# Designing an antibody Fv against Brachionus thioredoxin domain-containing protein 17

The target is thioredoxin domain-containing protein 17 from Brachionus: MAKQSVFYSLKELKTYLNSIESVNRSIFILFTGNKDLPNEQSWCPDCNVADPVVKKCLEFLSEDSEFITCFVGDRPTWKNPQNEFRTDRDIQLKCIPTLVQWKKNKVLKEDQCADEALVQMLFEG

The starting Fv, numbered sequentially along each chain: VH: EVKLVESGGDLVKPGGSLKLSCAASGFTISSYYMSWVRQTPDKRLEWVATIEPITGKTYYPDSVKGRFTISRDNAKNTLYLQMSSLKSEDTAMYYCARGAPGVSLVMGYWGQGTTVTVSS VL: DIELTQSPSSLTVTAGEKVTMSCKSSQSLYLSSLKLNLLTWYQQKPGQPPKLLIYWASNRYSGVPDRFTGSGSGRDFTLTISSVQAEDLAVYYCQNLNYKTFTFGAGTKLELK

All structures and binding changes here are computed predictions, with no measurement behind them.

## The heavy and light loops along the target helices

Step 1 combines heavy Y33V, heavy P53Y and light W56V. Versus the starting design, it is predicted to bind far worse. Originally, heavy Y33 rests against target Q120, heavy P53 against target E116, and light W56 grazes target M121 and G125. The variant cannot be placed reliably, so lost aromatic packing or crowding near target E116 is only a guess.

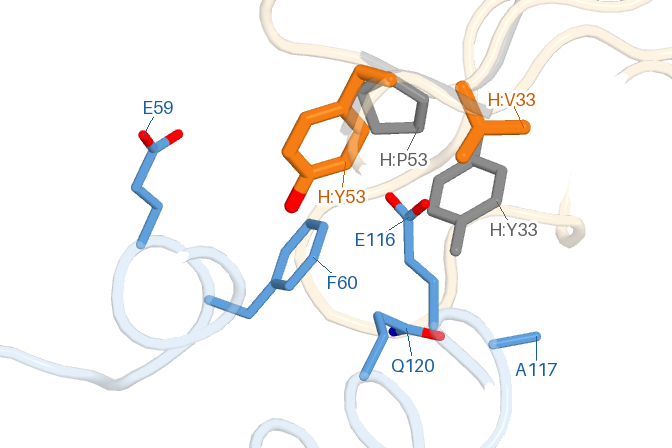
Heavy P53Y and Y33V are overlaid on the earlier pose, with old side chains gray, new ones orange, and target residues including F60, E116 and Q120 blue. Here and below, any dashes link polar atoms that lie close in one sampled model; the discussion ignores those that don't recur across predictions.

In step 2, predicted binding with heavy V103A, light L31I and light K100L worsens sharply. The first two positions only brush the target, but light K100 forms a salt bridge with target D115. Leucine cannot replace that, though without a dependable structure the cause stays open.

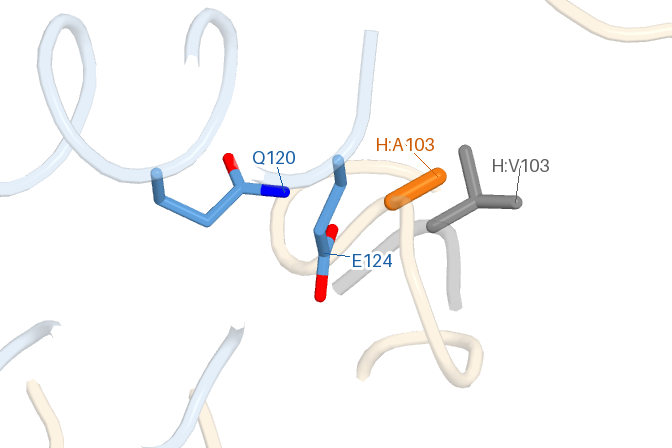
Heavy V103A is overlaid on the earlier pose beside target Q120 and E124.

With step 3's heavy S104M, light L34Y and light W56Q, the binder's hold is expected to loosen greatly. Heavy S104 hydrogen-bonds to target E124, and light L34 sits among target L108, M121 and L122. No clear binding mode emerges; plausibly methionine misses serine's hydroxyl, or tyrosine overfills that hydrophobic patch.

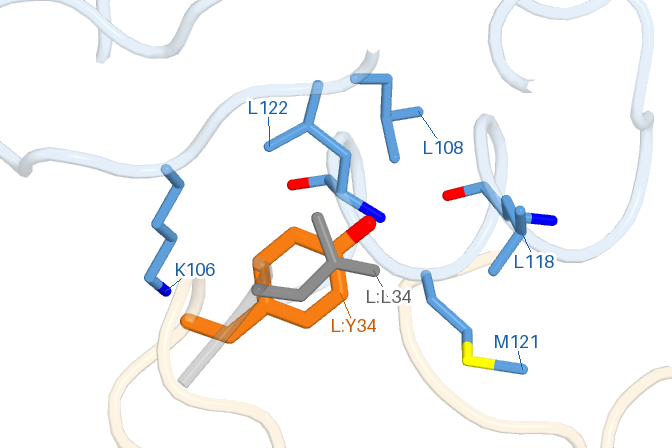
Light L34Y is overlaid on the earlier pose among target L108, M121 and L122.

Step 4 tries heavy E52H, light S33E and light L34V. Versus the best design so far, still the starting one, it is predicted to bind about equally well and is not kept. Heavy H52 removes a negative charge beside target D115 and E116 and hydrogen-bonds to target Q120. Light E33 keeps the backbone bond to target V107 and adds a hydrogen bond to target Q112. Losses may offset these gains: light V34 no longer reaches target L108, and heavy I54 loses its backbone bond to target E116.

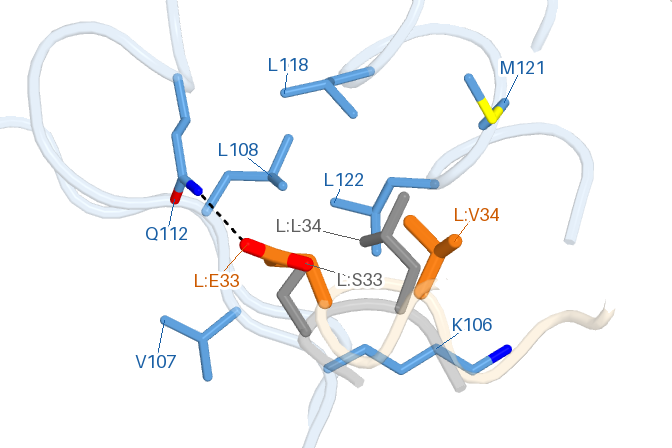
Light L34V and S33E appear with target V107, L108, Q112 and M121.

In step 5, computed binding with light S33N, W56L and K100R worsens greatly. In principle, asparagine can keep the backbone bond to target V107 and arginine the salt bridge to target D115, while light W56 has little contact to lose. The old contacts do not explain the drop, and the new ones are uncertain.

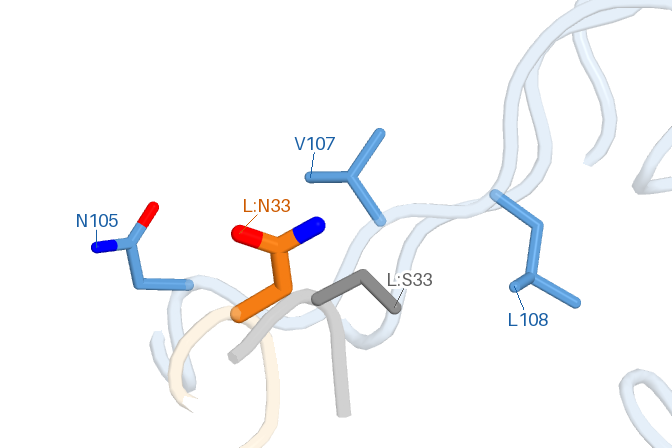
Light S33N is overlaid on the earlier pose near target N105, V107 and L108.

With heavy Y33W, heavy L105F and light L34Y in step 6, the modelled hold loosens severely. The original residues meet target Q120, A117 and L108 respectively, and both leucines touch target M121. Every replacement is larger, which suggests crowding, although no trustworthy structure shows it.

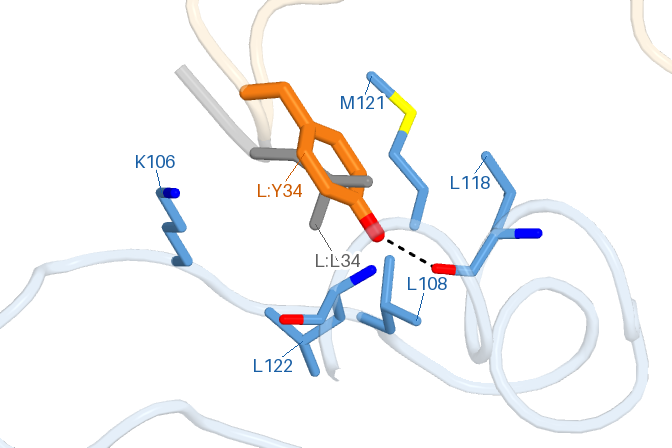
Light L34Y appears with target L108, M121 and L122.

## The heavy loops around target E116

Step 7 makes heavy E52L, P53A and L105I. Versus the best design so far, it is predicted to bind better, and all three swaps carry forward. Heavy L52 still lies against target E116, but without a like charge facing that residue and target D115. The backbone of heavy A53 hydrogen-bonds to target E116, presumably through the amide hydrogen that proline lacks, and heavy Y33 gains a bond to the same glutamate. Heavy I105 keeps target M121 but leaves A117, and light K100 loses its salt bridge. Better surroundings for target E116 are a reasonable explanation, though no swap is tested alone.

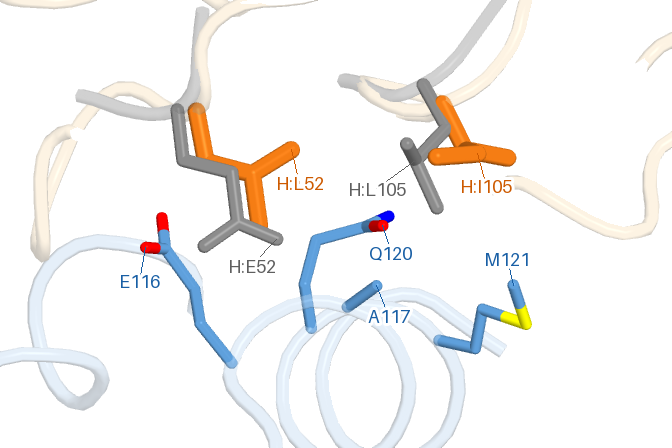
Heavy L105I and E52L appear with target E116, A117, Q120 and M121.

In step 8, predicted binding with heavy L52R, I54V and T55P worsens dramatically. Heavy I54 leans on target K56 and F60, and all three positions contact target E116. The new arrangement is uncertain, but proline has neither the backbone amide hydrogen nor the hydroxyl that heavy T55 offers this glutamate. Arginine's complementary charge does not rescue the combination.

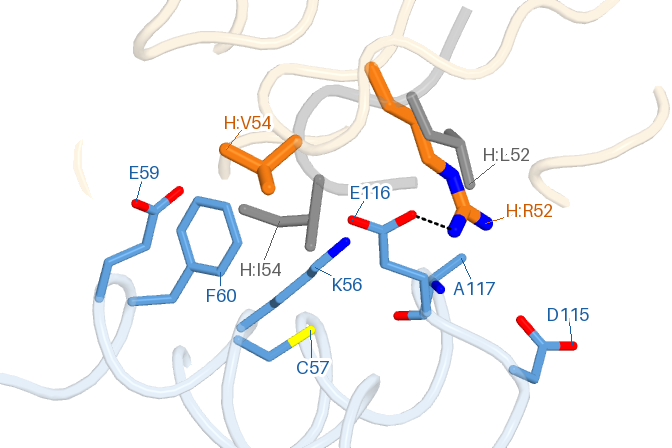
Heavy I54V and L52R appear with target K56, F60, D115 and E116.

With heavy Y33F, T55L and S104P in step 9, the hold is expected to loosen. Each swap removes a hydroxyl. Heavy F33 and L55 lose side-chain hydrogen bonds to target E116, and heavy P104 loses the bonds to target E124. The heavy A53 backbone bond goes too. New packing against target K56, A117 and M121 apparently cannot compensate, even with the light K100 salt bridge restored.

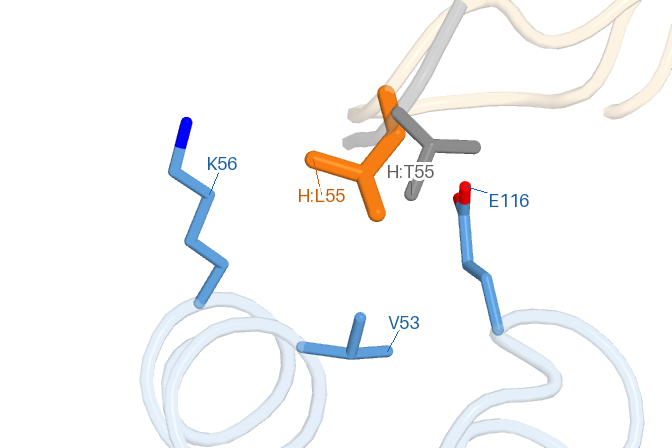
Heavy T55L appears with target V53, K56 and E116.

## The light loops along the target strand and nearby helix

Step 10 introduces light L31M, S33Q and L34Y. Versus the best design so far, it is predicted to bind far worse. Light L31 only skims target L118, and light S33 binds target V107 through its backbone. The variant has no credible placement, but tyrosine is again a suspect where leucine fits against target L108, M121 and L122.

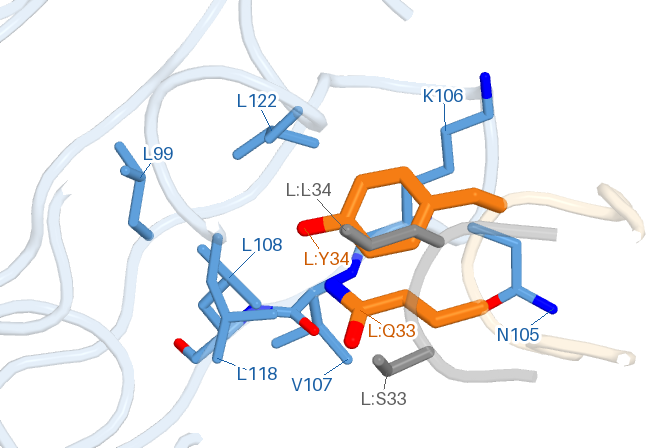
Light L34Y and S33Q are overlaid on the earlier pose near target V107, L108 and L122.

In step 11, modelled binding with light L34P, L36M and Y99F worsens steeply. Light L36 is marginal here, whereas light Y99 hydrogen-bonds to target D115, which a phenylalanine side chain cannot do. Proline might also distort the loop beside its backbone pairing with target V107. Neither idea can be checked without a reliable complex.

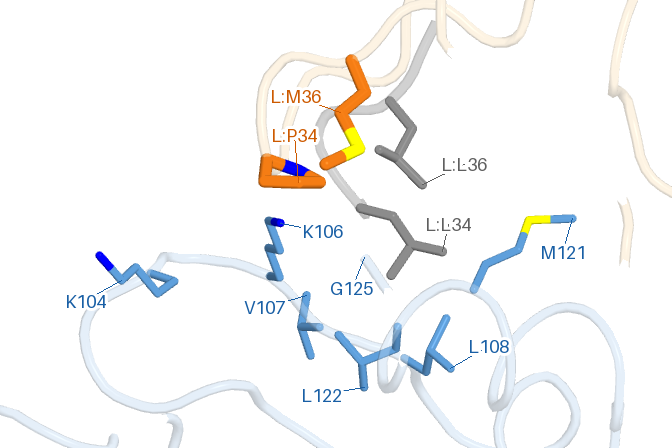
Light L34P and L36M are overlaid on the earlier pose near target V107, M121, L122 and G125.

With heavy V103G, light K35G and light N98T in step 12, the predicted hold loosens greatly. Light K35 bonds to the backbone of target K104 and lies along N105 and K106, while the other two residues make little or no steady contact. The variant finds no convincing position, perhaps because the glycines make the loops too flexible.

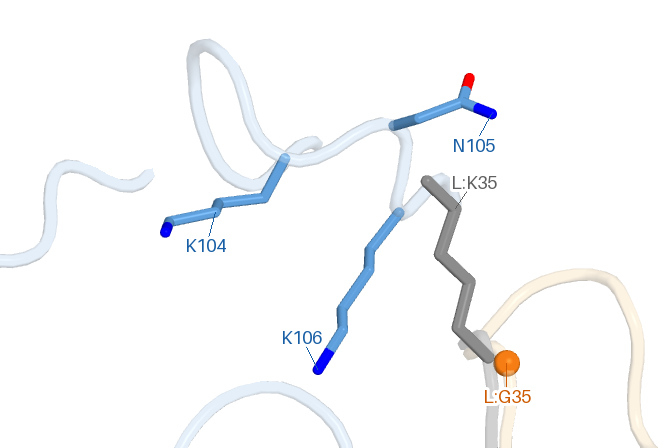
Light K35G appears with target K104, N105 and K106.

Step 13 brings heavy I29V, light L34V and light K35Q. Versus the best design so far, it is predicted to bind better, and these swaps carry forward. Light Q35 hydrogen-bonds to the backbone of target N105 as well as K104. Being neutral, it may also ease repulsion from target K104 and K106. Light V34 gives up target L108 but retains M121 and L122, and heavy position 29 has no steady contact before or after. The contacts point toward glutamine, but its effect is not isolated.

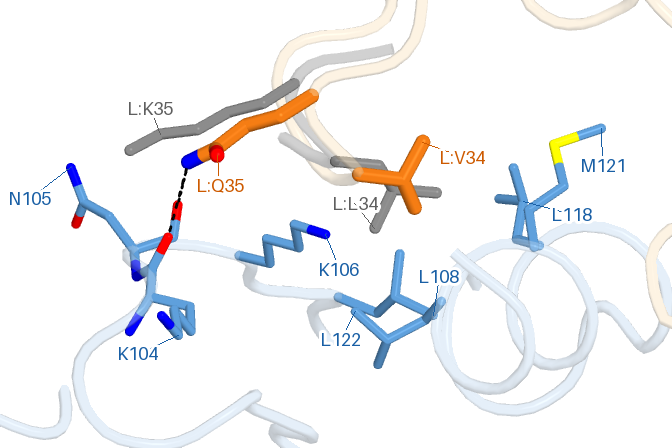
Light L34V and K35Q appear with target K104, N105, K106, M121 and L122.

## Heavy CDR3 and the other loops facing target E116 to E124

In step 14, computed binding with heavy V103H, heavy S104N and light V34Y worsens sharply. Heavy V103 and S104 both hydrogen-bond to target E124, and light V34 touches target M121 and L122. Larger side chains may fit poorly at either site, though the new geometry is unresolved.

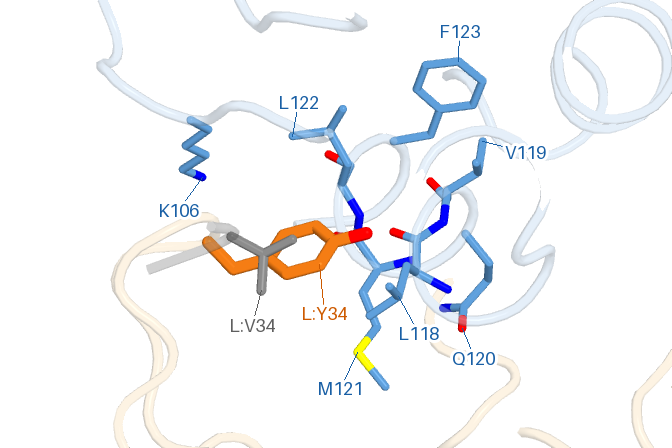
Light V34Y is overlaid on the earlier pose near target L118, M121 and L122.

With heavy A53P, heavy I105L and light L31V in step 15, the hold is expected to stay about the same, so the swaps are not kept. Heavy P53 and Y33 lack the earlier hydrogen bonds to target E116, heavy L105 regains target A117, and light V31 remains peripheral. Undoing two of step 7's swaps at little cost hints that heavy E52L matters most there, although gains and losses could simply cancel here.

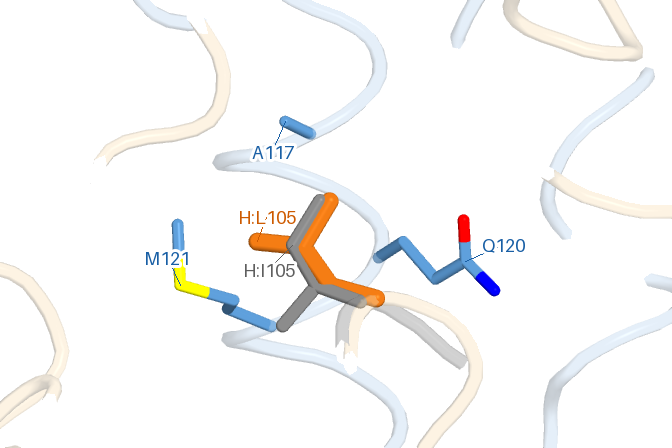
Heavy I105L appears with target A117, Q120 and M121.

Step 16 tests heavy L52R, light Q35G and light N98G. Versus the best design so far, it is predicted to bind far worse. Glycine removes the light Q35 side chain beside target K104 to K106, and arginine may be too long where leucine meets target E116. Light N98 has no steady contact, and no reliable structure separates these effects.

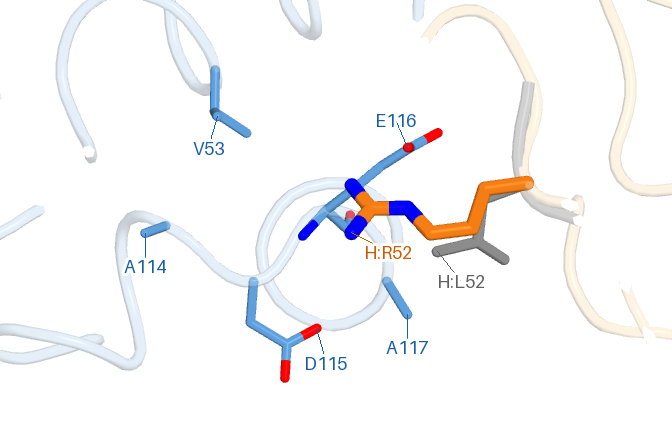
Heavy L52R is overlaid on the earlier pose near target D115, E116 and A117.

In step 17, predicted binding with heavy L52H, V103N and I105L worsens greatly. The replaced residues contact target E116, E124 and M121 respectively, and the new contacts cannot be assigned. Heavy H52 and L105 are tolerated in step 4, which casts suspicion on heavy V103N or on the combination.

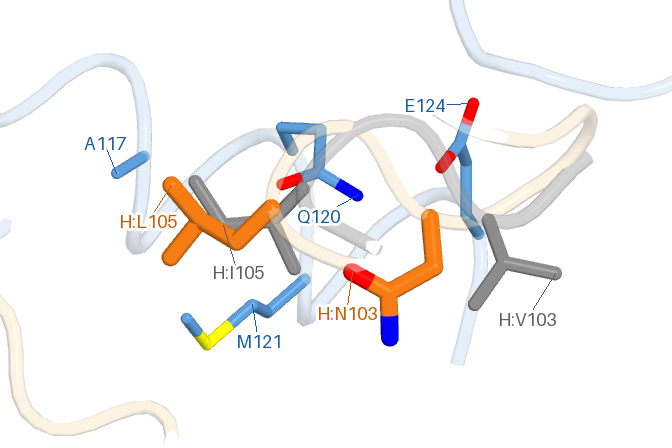
Heavy I105L and V103N are overlaid on the earlier pose near target A117, Q120, M121 and E124.

## The interface as a whole

The overall best design comes from step 13 and carries heavy I29V, E52L, P53A and L105I with light L34V and K35Q. It is predicted to bind better than the start, with moderate confidence in the modelled interface.

Its sequence is: VH: EVKLVESGGDLVKPGGSLKLSCAASGFTVSSYYMSWVRQTPDKRLEWVATILAITGKTYYPDSVKGRFTISRDNAKNTLYLQMSSLKSEDTAMYYCARGAPGVSIVMGYWGQGTTVTVSS VL: DIELTQSPSSLTVTAGEKVTMSCKSSQSLYLSSVQLNLLTWYQQKPGQPPKLLIYWASNRYSGVPDRFTGSGSGRDFTLTISSVQAEDLAVYYCQNLNYKTFTFGAGTKLELK

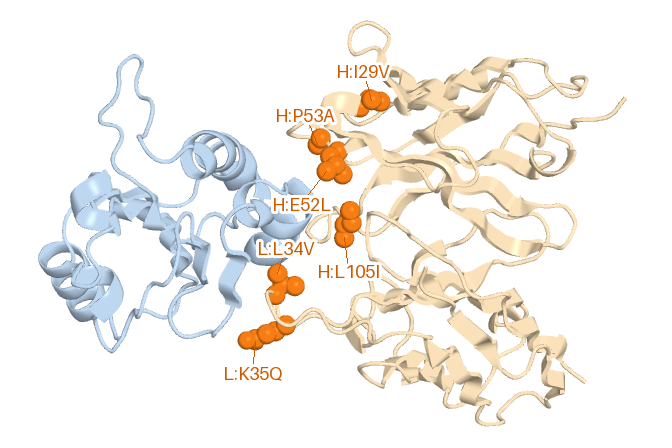
The final complex shows the target in pale blue and the binder in pale orange, with side chains changed from the start as orange spheres.

The predictions favor surrounding target E116 with neutral hydrogen-bond donors: hydroxyls at heavy 33 and 55, and the backbone of heavy 53 to 55, although proline at heavy 53 appears tolerable. They favor an uncharged leucine at heavy 52, with heavy I54 against target K56 and F60. Near target E124, they support keeping heavy V103 and the small, polar heavy S104.

Around target M121 and L122, the favored side chains are modest and aliphatic: isoleucine or leucine at heavy 105, and valine or leucine at light 34. Light S33 pairs with the target strand through its backbone, neutral light Q35 suits the lysine-rich stretch beside it, and light Y99 bonds to target D115.

The predictions disfavor every tested combination containing tyrosine at light 34, arginine at heavy 52, glycine at light 35, or a replacement for heavy V103 or light W56. The same goes for proline at heavy 55, heavy 104 or light 34. Because these swaps always come in groups, treat each as a warning sign whose individual cost is unknown.